A binder for this site on an mRNA interferase from Holophagaceae has to cover exposed hydrophobic side chains while accommodating the acidic, basic and backbone groups scattered among them. Any polar group it buries loses its water and needs a new partner. The binder here is a nanobody, numbered sequentially along its chain, as is the target. Every structure and binding effect described is computed rather than measured.

Target, possibly one domain of the protein: MTSDFQKCSRGEIWLLDWNPRRGSEQGGFRPGLIIQSDLGNHAEGARTTVVVPLTTQGRAYAFYVPIPKGKENGLPADSWANATQIFTVDKSRLTKRLGKATPVQMKALAEALSAVLDF

Starting nanobody: QVQLVESGGGLVQPGGRLRLSCAASGFTSDWDLMQWYRQSPGTERELVAAIRSQNGSIDYGDSVKGRFTISRDNAKTTVYLEMNSLKPEDTATYYCSAVHDYKRYWGRGTQVTVSS

Modelled complex:
Amino acid sequence: MTSDFQKCSRGEIWLLDWNPRRGSEQGGFRPGLIIQSDLGNHAEGARTTVVVPLTTQGRAYAFYVPIPKGKENGLPADSWANATQIFTVDKSRLTKRLGKATPVQMKALAEALSAVLDF
Amino acid sequence: QVQLVESGGGLVQPGGRLRLSCAASGFTSDWDLMQWYRQSPGTERELVAAIRSQNGSIDYGDSVKGRFTISRDNAKTTVYLEMNSLKPEDTATYYCSAVHDYKRYWGRGTQVTVSS
């Protein structure tokens, strides 16, 4: 049972390897928030998921959703989910689960994503 | 000071097996992710296998799946790569890499040569 792809669920915040450059000690490690539905995340053989990056350099931009540092989300600093940046990532880039966004935050993000994608 | 030391590389015939070891020291807490990468001259490093400390989950590169096995010892100080059914295409320098606390560390590598 050690050959399955990494399990993950919508709403989870994971530390991601965004820039796997060889030899770099700084690497591109930043949290990402999983937005893919669990129908997709838990499908047999699913090797990818869909994430939105979290940044500490958020501003009063229309599609930045605040995710303040909290006990349940494991973030090292107050962050923002950038709804304009939607990435499909290989699950091998998921290094460590930090925690979860709250339902209120996920609802706000869903509204931002809907606006970005004109749904 | 975090140190990663690979060992167990060498020359082996096609179809053979080898066991690589990565001895990890200097971590103040458990590492987040341990990986094996390999690189042949003129190519980029290729992910071979990964194991996460948090839940024990494992990933393999497509080219080695079913032939290689990553594991960690009970003391959690050493990570292994068991390589079976070795092919000339597996010839490379194998590197241990650890991710901990938003940083990546590399070992110096160990050479594996599969002679045809």
């Amino acid at each position: 049972m050690t050959s399955d792809f990494q399990k993950c669920s919508r709403g989870e915040i994971w530390l991601l390897d965004w820039n796997p450059r060889r030899g770099s000690e700084q690497g591109g490690f930043r949290p990402g928030l999983i937005i893919q539905s669990d129908l997709g995340n838990h499908a047999e053989g699913a090797r990818t998921t869909v994430v939105v990056p979290l940044t500490t350099q958020g501003r009063a931009y229309a599609f930045y959703v605040p995710i303040p540092k909290g006990k349940e989300n494991g973030l090292p600093a107050d962050s923002w989910a950038n709804a304009t940046q939607i990435f499909t990532v290989d699950k091998s880039r998921l290094t460590k689960r930090l925690g979860k966004a709250t339902p209120v935050q996920m609802k706000a993000l869903a509204e931002a994503l809907s606006a970005v994608l004109d749904f | 000071q975090v140190q990663l030391v690979e060992s167990g590389g060498g020359l082996v015939q096609p179809g053979g097996r080898l066991r690589l070891s990565c001895a990890a020291s200097g971590f103040t807490s458990d590492w987040d992710l341990m990986q094996w990468y390999r690189q042949s001259p003129g190519t980029e490093r290729e992910l071979v296998a990964a194991i996460r400390s948090q839940n024990g989950s494992i990933d393999y590169g497509d080219s080695v799946k079913g032939r290689f096995t990553i594991s960690r010892d009970n003391a959690k100080t050493t990570v292994y790569l068991e390589m079976n059914s070795l092919k000339p295409e597996d010839t490379a320098t194998y590197y241990c890499s650890a991710v901990h606390d938003y940083k990546r560390y590399w070992g110096r590598g160990t050479q594996v040569t599969v002679s045809s």

The first mutant is R52Y/Q54V, in CDR2. The binder's R52 hydrogen-bonds to target Q6 and the backbone of K91 and L94, while its Q54 bonds to the backbone of target R97. Should the binder carry both mutations, its predicted affinity falls sharply. No reliable pose emerges. Losing these backbone bonds is a plausible cause, though the two mutations cannot be separated.

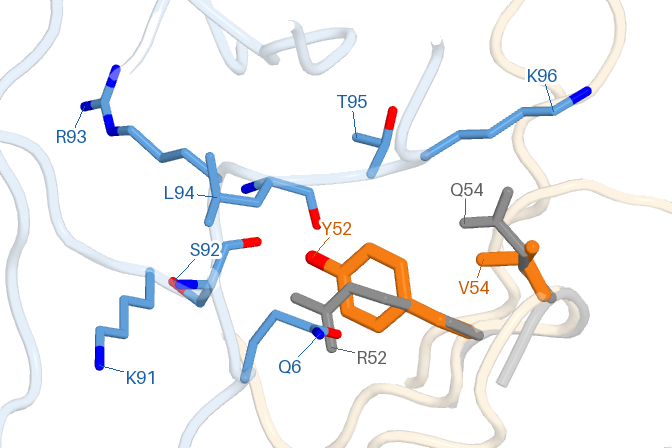
R52Y/Q54V laid onto the starting pose near target Q6, K91 and L94, with old side chains gray, new ones orange and target residues blue. These views use one predicted model apiece and draw its polar contacts as dashes; the text goes by what most predictions agree on, which may be fewer bonds.

L33M alters a CDR1 residue resting against target T95. If it is engineered into the binder, the target is expected to find a tighter partner. M33 keeps that contact and binder V99 now reaches T95 too, so flexible methionine may let the two settle together. This becomes the best design so far.

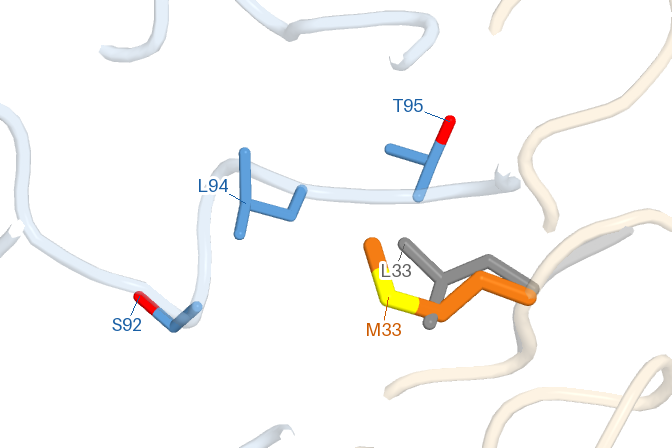
L33M beside target S92, L94 and T95.

I58T changes a CDR2 residue that only grazes target D4. In silico, it should leave affinity about the same. Threonine is equally peripheral, binder V99 slips off T95, and the mutation is not kept.

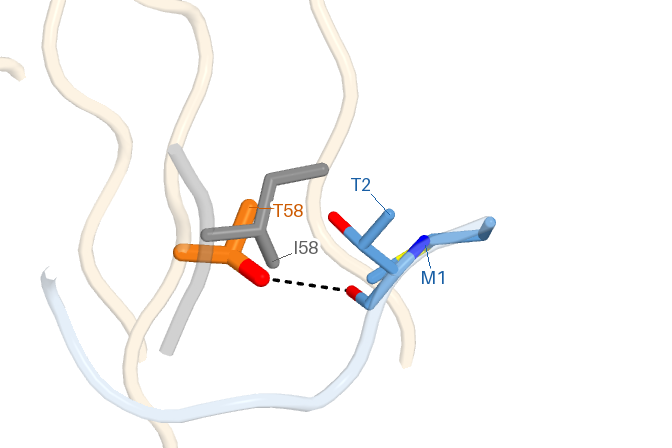
I58T near target M1 and T2.

S57G removes a CDR2 hydroxyl that hydrogen-bonds to target Q6. With this mutation, predicted affinity holds steady. Glycine merely brushes Q6, while binder K65 gains a salt bridge to target D4. The serine's bond seems dispensable or compensated, and the best design so far stands.

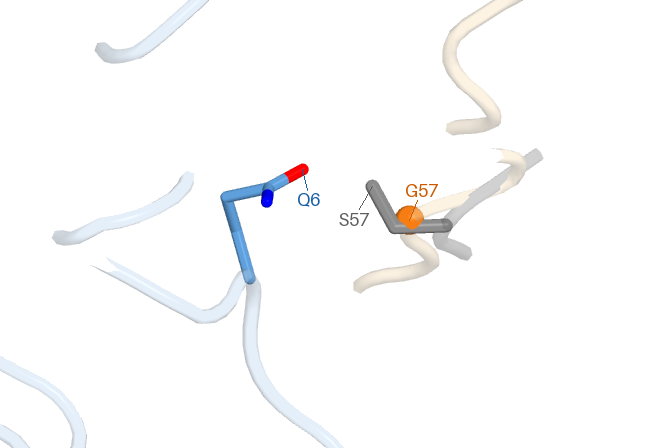
S57G beside target Q6.

V99A trims a CDR3 side chain lying against target F29 and T95. The target is predicted to find this mutant a tighter partner. Alanine preserves both contacts, which suggests that valine's branches crowd a close approach. V99A joins L33M in the best design so far.

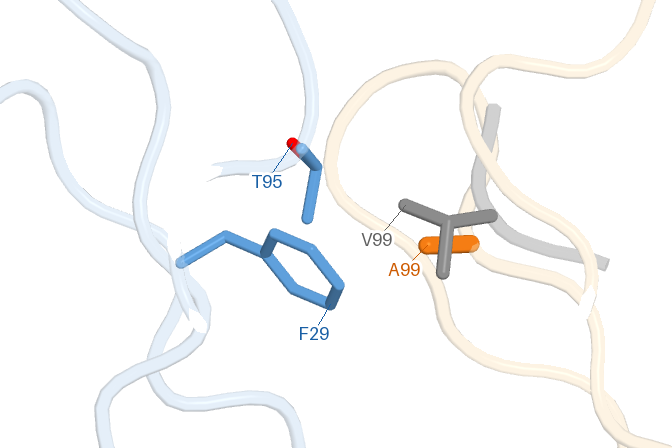
V99A beside target F29 and T95.

N55L/Y105M pairs a CDR2 residue that skims target Q6 with a CDR3 residue that has no lasting target contact. In silico, the pair should lower affinity. Neither new side chain engages the target, binder A99 leaves T95, and binder K65 approaches the like-charged target R47. The harm may be indirect, and both mutations are dropped.

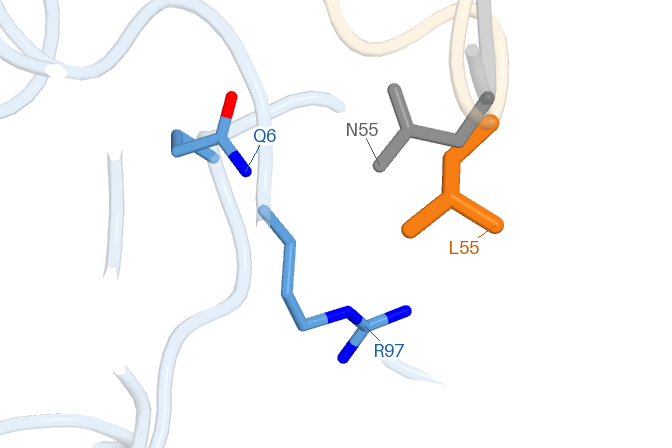
N55L near target Q6 and R97.

R52K keeps the positive charge on the binder residue that links target Q6, K91 and L94. Should the binder carry it, modelled affinity falls. Lysine still bonds to Q6 but loses both backbone bonds. Its single amine probably cannot bridge carbonyls as arginine's broad guanidinium does, and R52 stays.

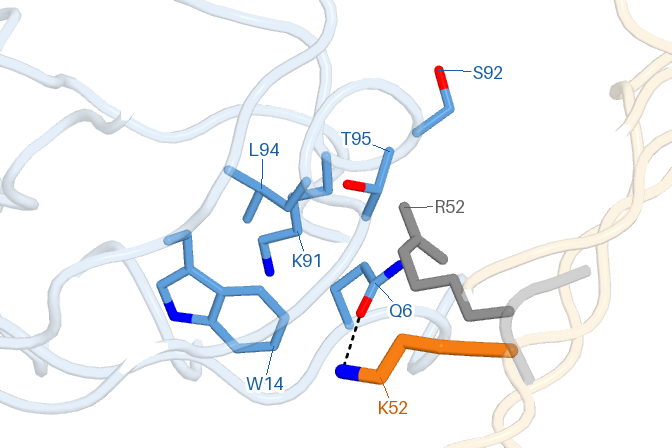
R52K among target Q6, W14, K91 and L94.

S57G returns, now alongside A99, again removing the serine's bond to target Q6. The target is expected to find an essentially unchanged partner. Glycine hardly reaches Q6, no other contacts change, and the mutation is set aside.

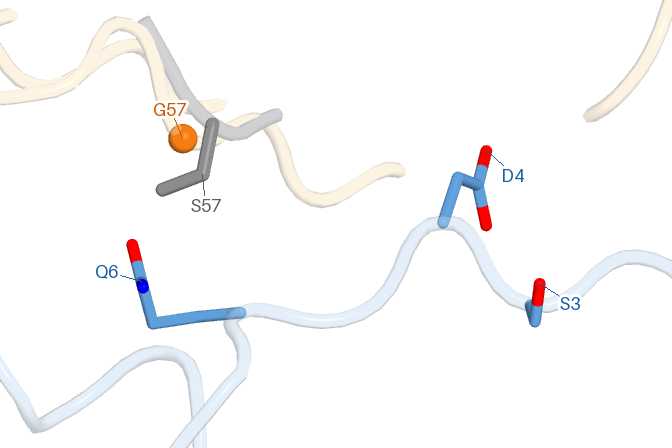
S57G near target S3, D4 and Q6.

S57G/I58T combines the loss of that Q6 bond with a change to the isoleucine at the edge of target D4. In silico, the combination should raise affinity. Both new residues touch the target only lightly, but target F5 now packs against binder M33 and A50, and its backbone accepts a hydrogen bond from binder R52. Neither mutation helped alone, although I58T was tested before V99A. Together they may make room for the target's N-terminal segment to settle against the binder. Both enter the best design so far.

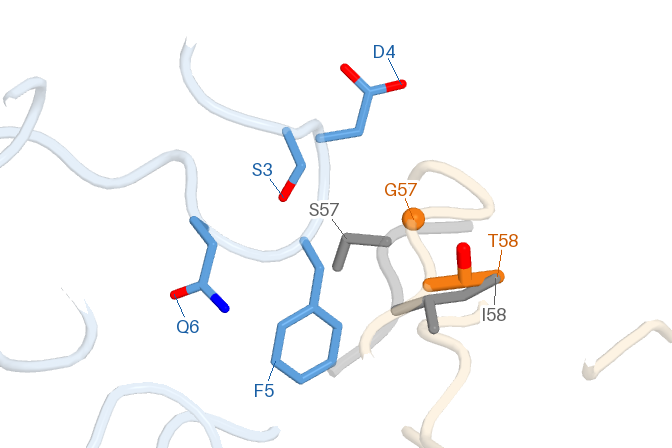
S57G/I58T beside target S3, D4, F5 and Q6.

D59Q neutralizes a CDR2 residue that now lies against target F5, hydrogen-bonds to Q6 and forms a salt bridge with R47. Should the binder carry it, predicted affinity drops. Glutamine touches F5 and S92 and bonds to target D90, but gives up the Q6 bond and the salt bridge. A carboxylate apparently suits the neighborhood of R47 better, so D59 remains.

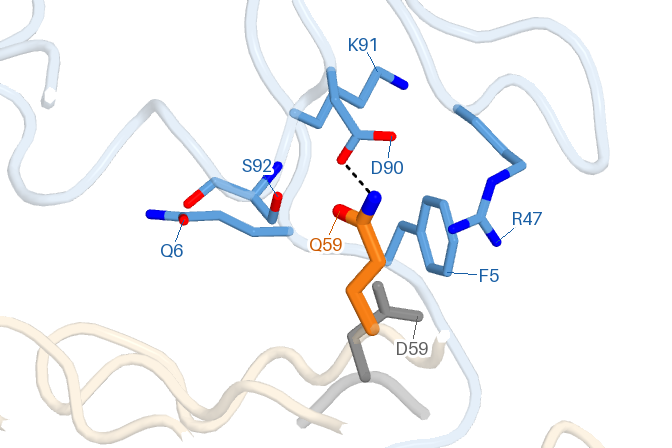
D59Q among target F5, Q6, R47 and D90.

Y102F removes the hydroxyl from a CDR3 ring that sits against target L15 and F29. The modelled partnership is about as tight as before. Phenylalanine keeps both contacts and adds target P76, suggesting that this hydrophobic patch has little use for the hydroxyl. With no clear gain, tyrosine stays.

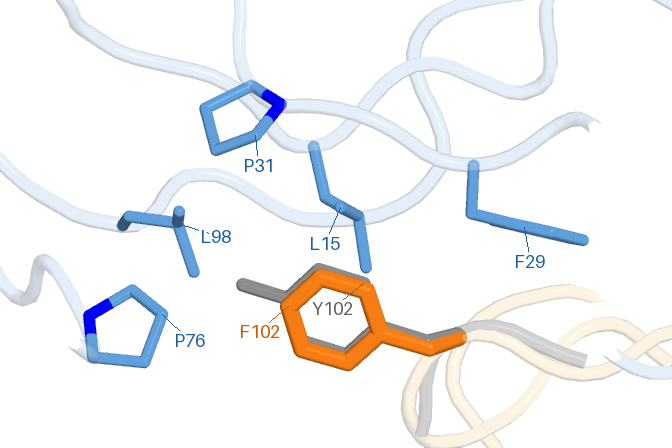
Y102F against target L15, F29 and P76.

G57M/Y102R enlarges the glycine that grazes target D4 and F5 and replaces the ring on L15 and F29 with a charged chain. In silico, this should lower affinity greatly. M57 meets D4, and R102 retains both neighbors while bonding to the F29 backbone. However, the pose shifts, and binder M33 loses its F5 contact and R52 its F5 backbone bond. Crowding at 57, charge on a hydrophobic patch, or both could be responsible. Neither is kept.

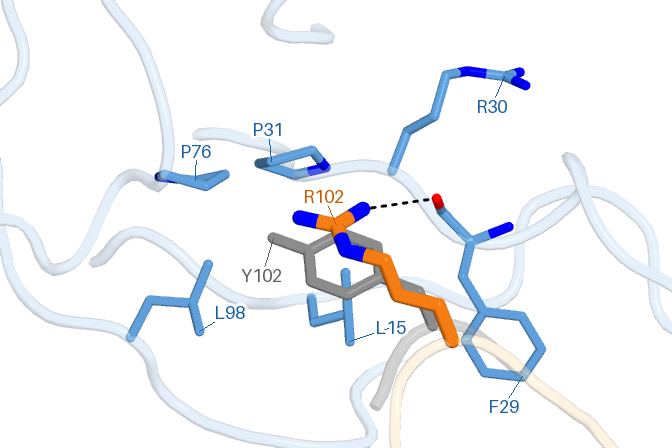
Y102R near target L15, F29 and P76.

R52I replaces the arginine that now bonds to the backbone of target F5, K91 and L94 and packs against F5, W14 and L94. Should the binder carry it, computed affinity falls steeply. Isoleucine touches F5 and Q6 but cannot donate side-chain hydrogen bonds, and binder Q54 also loses its hold on target K96 and R97. The arginine seems to help position the whole loop, and it is retained.

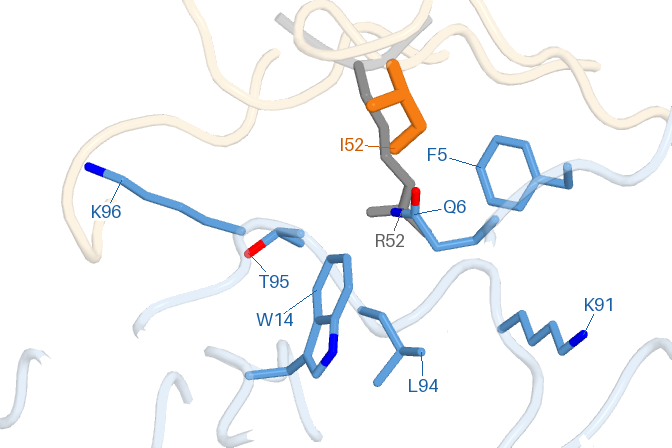
R52I among target F5, Q6, W14, K91 and L94.

R104Y changes a CDR3 residue that forms a salt bridge with target D17 and rests on P20 and F29. If it is engineered in, the target is predicted to find a much looser partner. Y104 hydrogen-bonds to D17 and gains contacts with E25, but the pose shifts and binder M33, A50 and R52 lose interactions with target F5. A neutral hydrogen bond appears a poor substitute for the charge pair, so R104 stays.

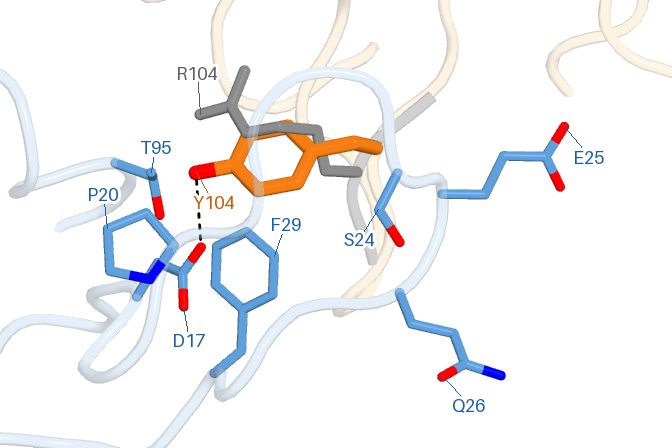
R104Y near target D17, P20, E25 and F29.

R52L offers a differently branched hydrophobe in place of the arginine bonded to the target's F5, K91 and L94 backbone. In silico, it should reduce affinity severely. Leucine touches Q6 and T95, the backbone bonds vanish, and binder D59 loses its bond to Q6. As with isoleucine, packing seems unable to replace hydrogen-bond donors, and the mutant is discarded.

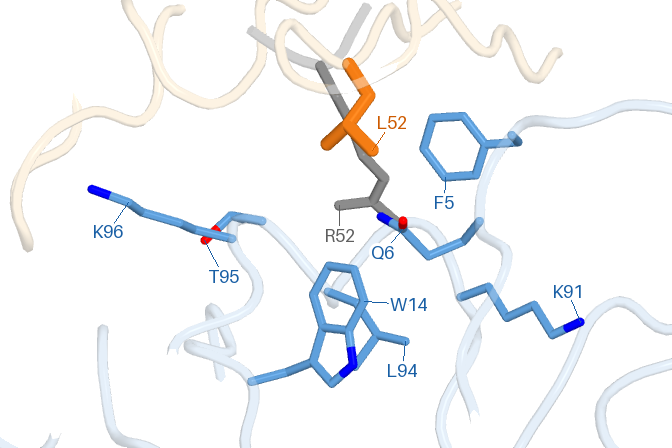
R52L among target F5, Q6, L94 and T95.

M33L/H100Y restores the original leucine where methionine covers target F5 and T95, and changes a CDR3 histidine with no persistent target contact. Should the binder carry both, predicted affinity rises. L33 keeps the same neighbors and Y100 makes no stable contact, so the contacts do not explain the gain. Methionine was favored earlier, but F5 has since arrived, and neither mutation is tested alone in this setting. The pair is carried into the best design so far.

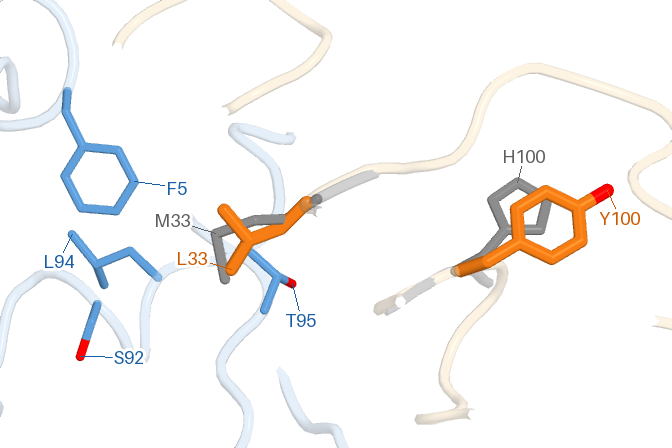
M33L/H100Y with target F5, L94 and T95.

A99M lengthens the small CDR3 side chain facing target F29 and T95. The target is expected to find this mutant a looser partner. Methionine reaches the same residues and no others. Since alanine also outperforms valine, space here is probably limited, and A99 remains.

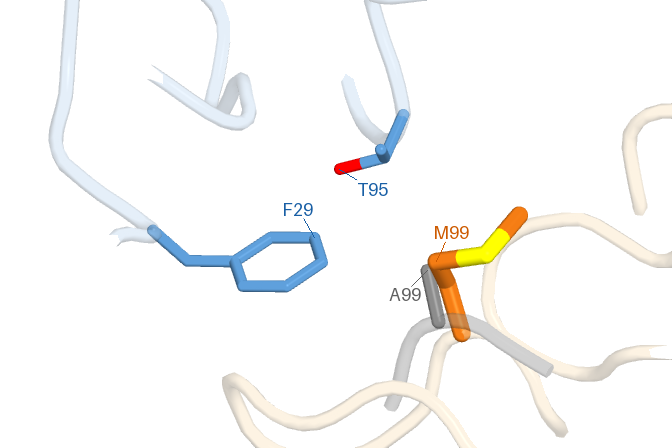
A99M beside target F29 and T95.

The best design overall differs from the start by S57G/I58T/V99A/H100Y. Its predicted binding is far better, and its interface is modelled with confidence.

Final nanobody: QVQLVESGGGLVQPGGRLRLSCAASGFTSDWDLMQWYRQSPGTERELVAAIRSQNGGTDYGDSVKGRFTISRDNAKTTVYLEMNSLKPEDTATYYCSAAYDYKRYWGRGTQVTVSS

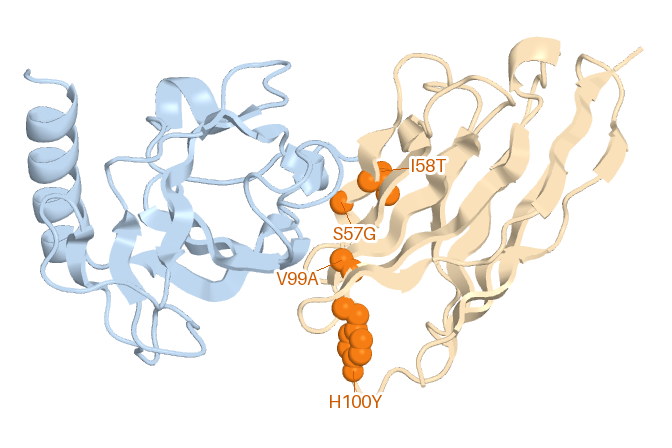
The final complex, with the target pale blue, the binder pale orange and side chains that differ from the start as orange spheres.

The predictions favor a binder anchored by specific polar groups around a closely fitted hydrophobic surface. Binder position 52 calls for arginine, which reaches the backbone of target F5, K91 and L94, with Q54 bonding to the R97 backbone nearby. Two charge pairs are worth preserving: binder D59 with target R47, and binder R104 with target D17.

Among the packing positions, the models favor alanine at 99 against target F29 and T95, and either tyrosine or phenylalanine at 102 over L15 and F29. Leucine or methionine at 33 covers target T95 and, with A50, receives F5, which arrives when G57 and T58 are present together. Y100 is supported only in combination with L33.

The predictions disfavor lysine or aliphatic residues at 52, neutral replacements at 59 or 104, extra bulk at 99, and methionine at 57 combined with arginine at 102.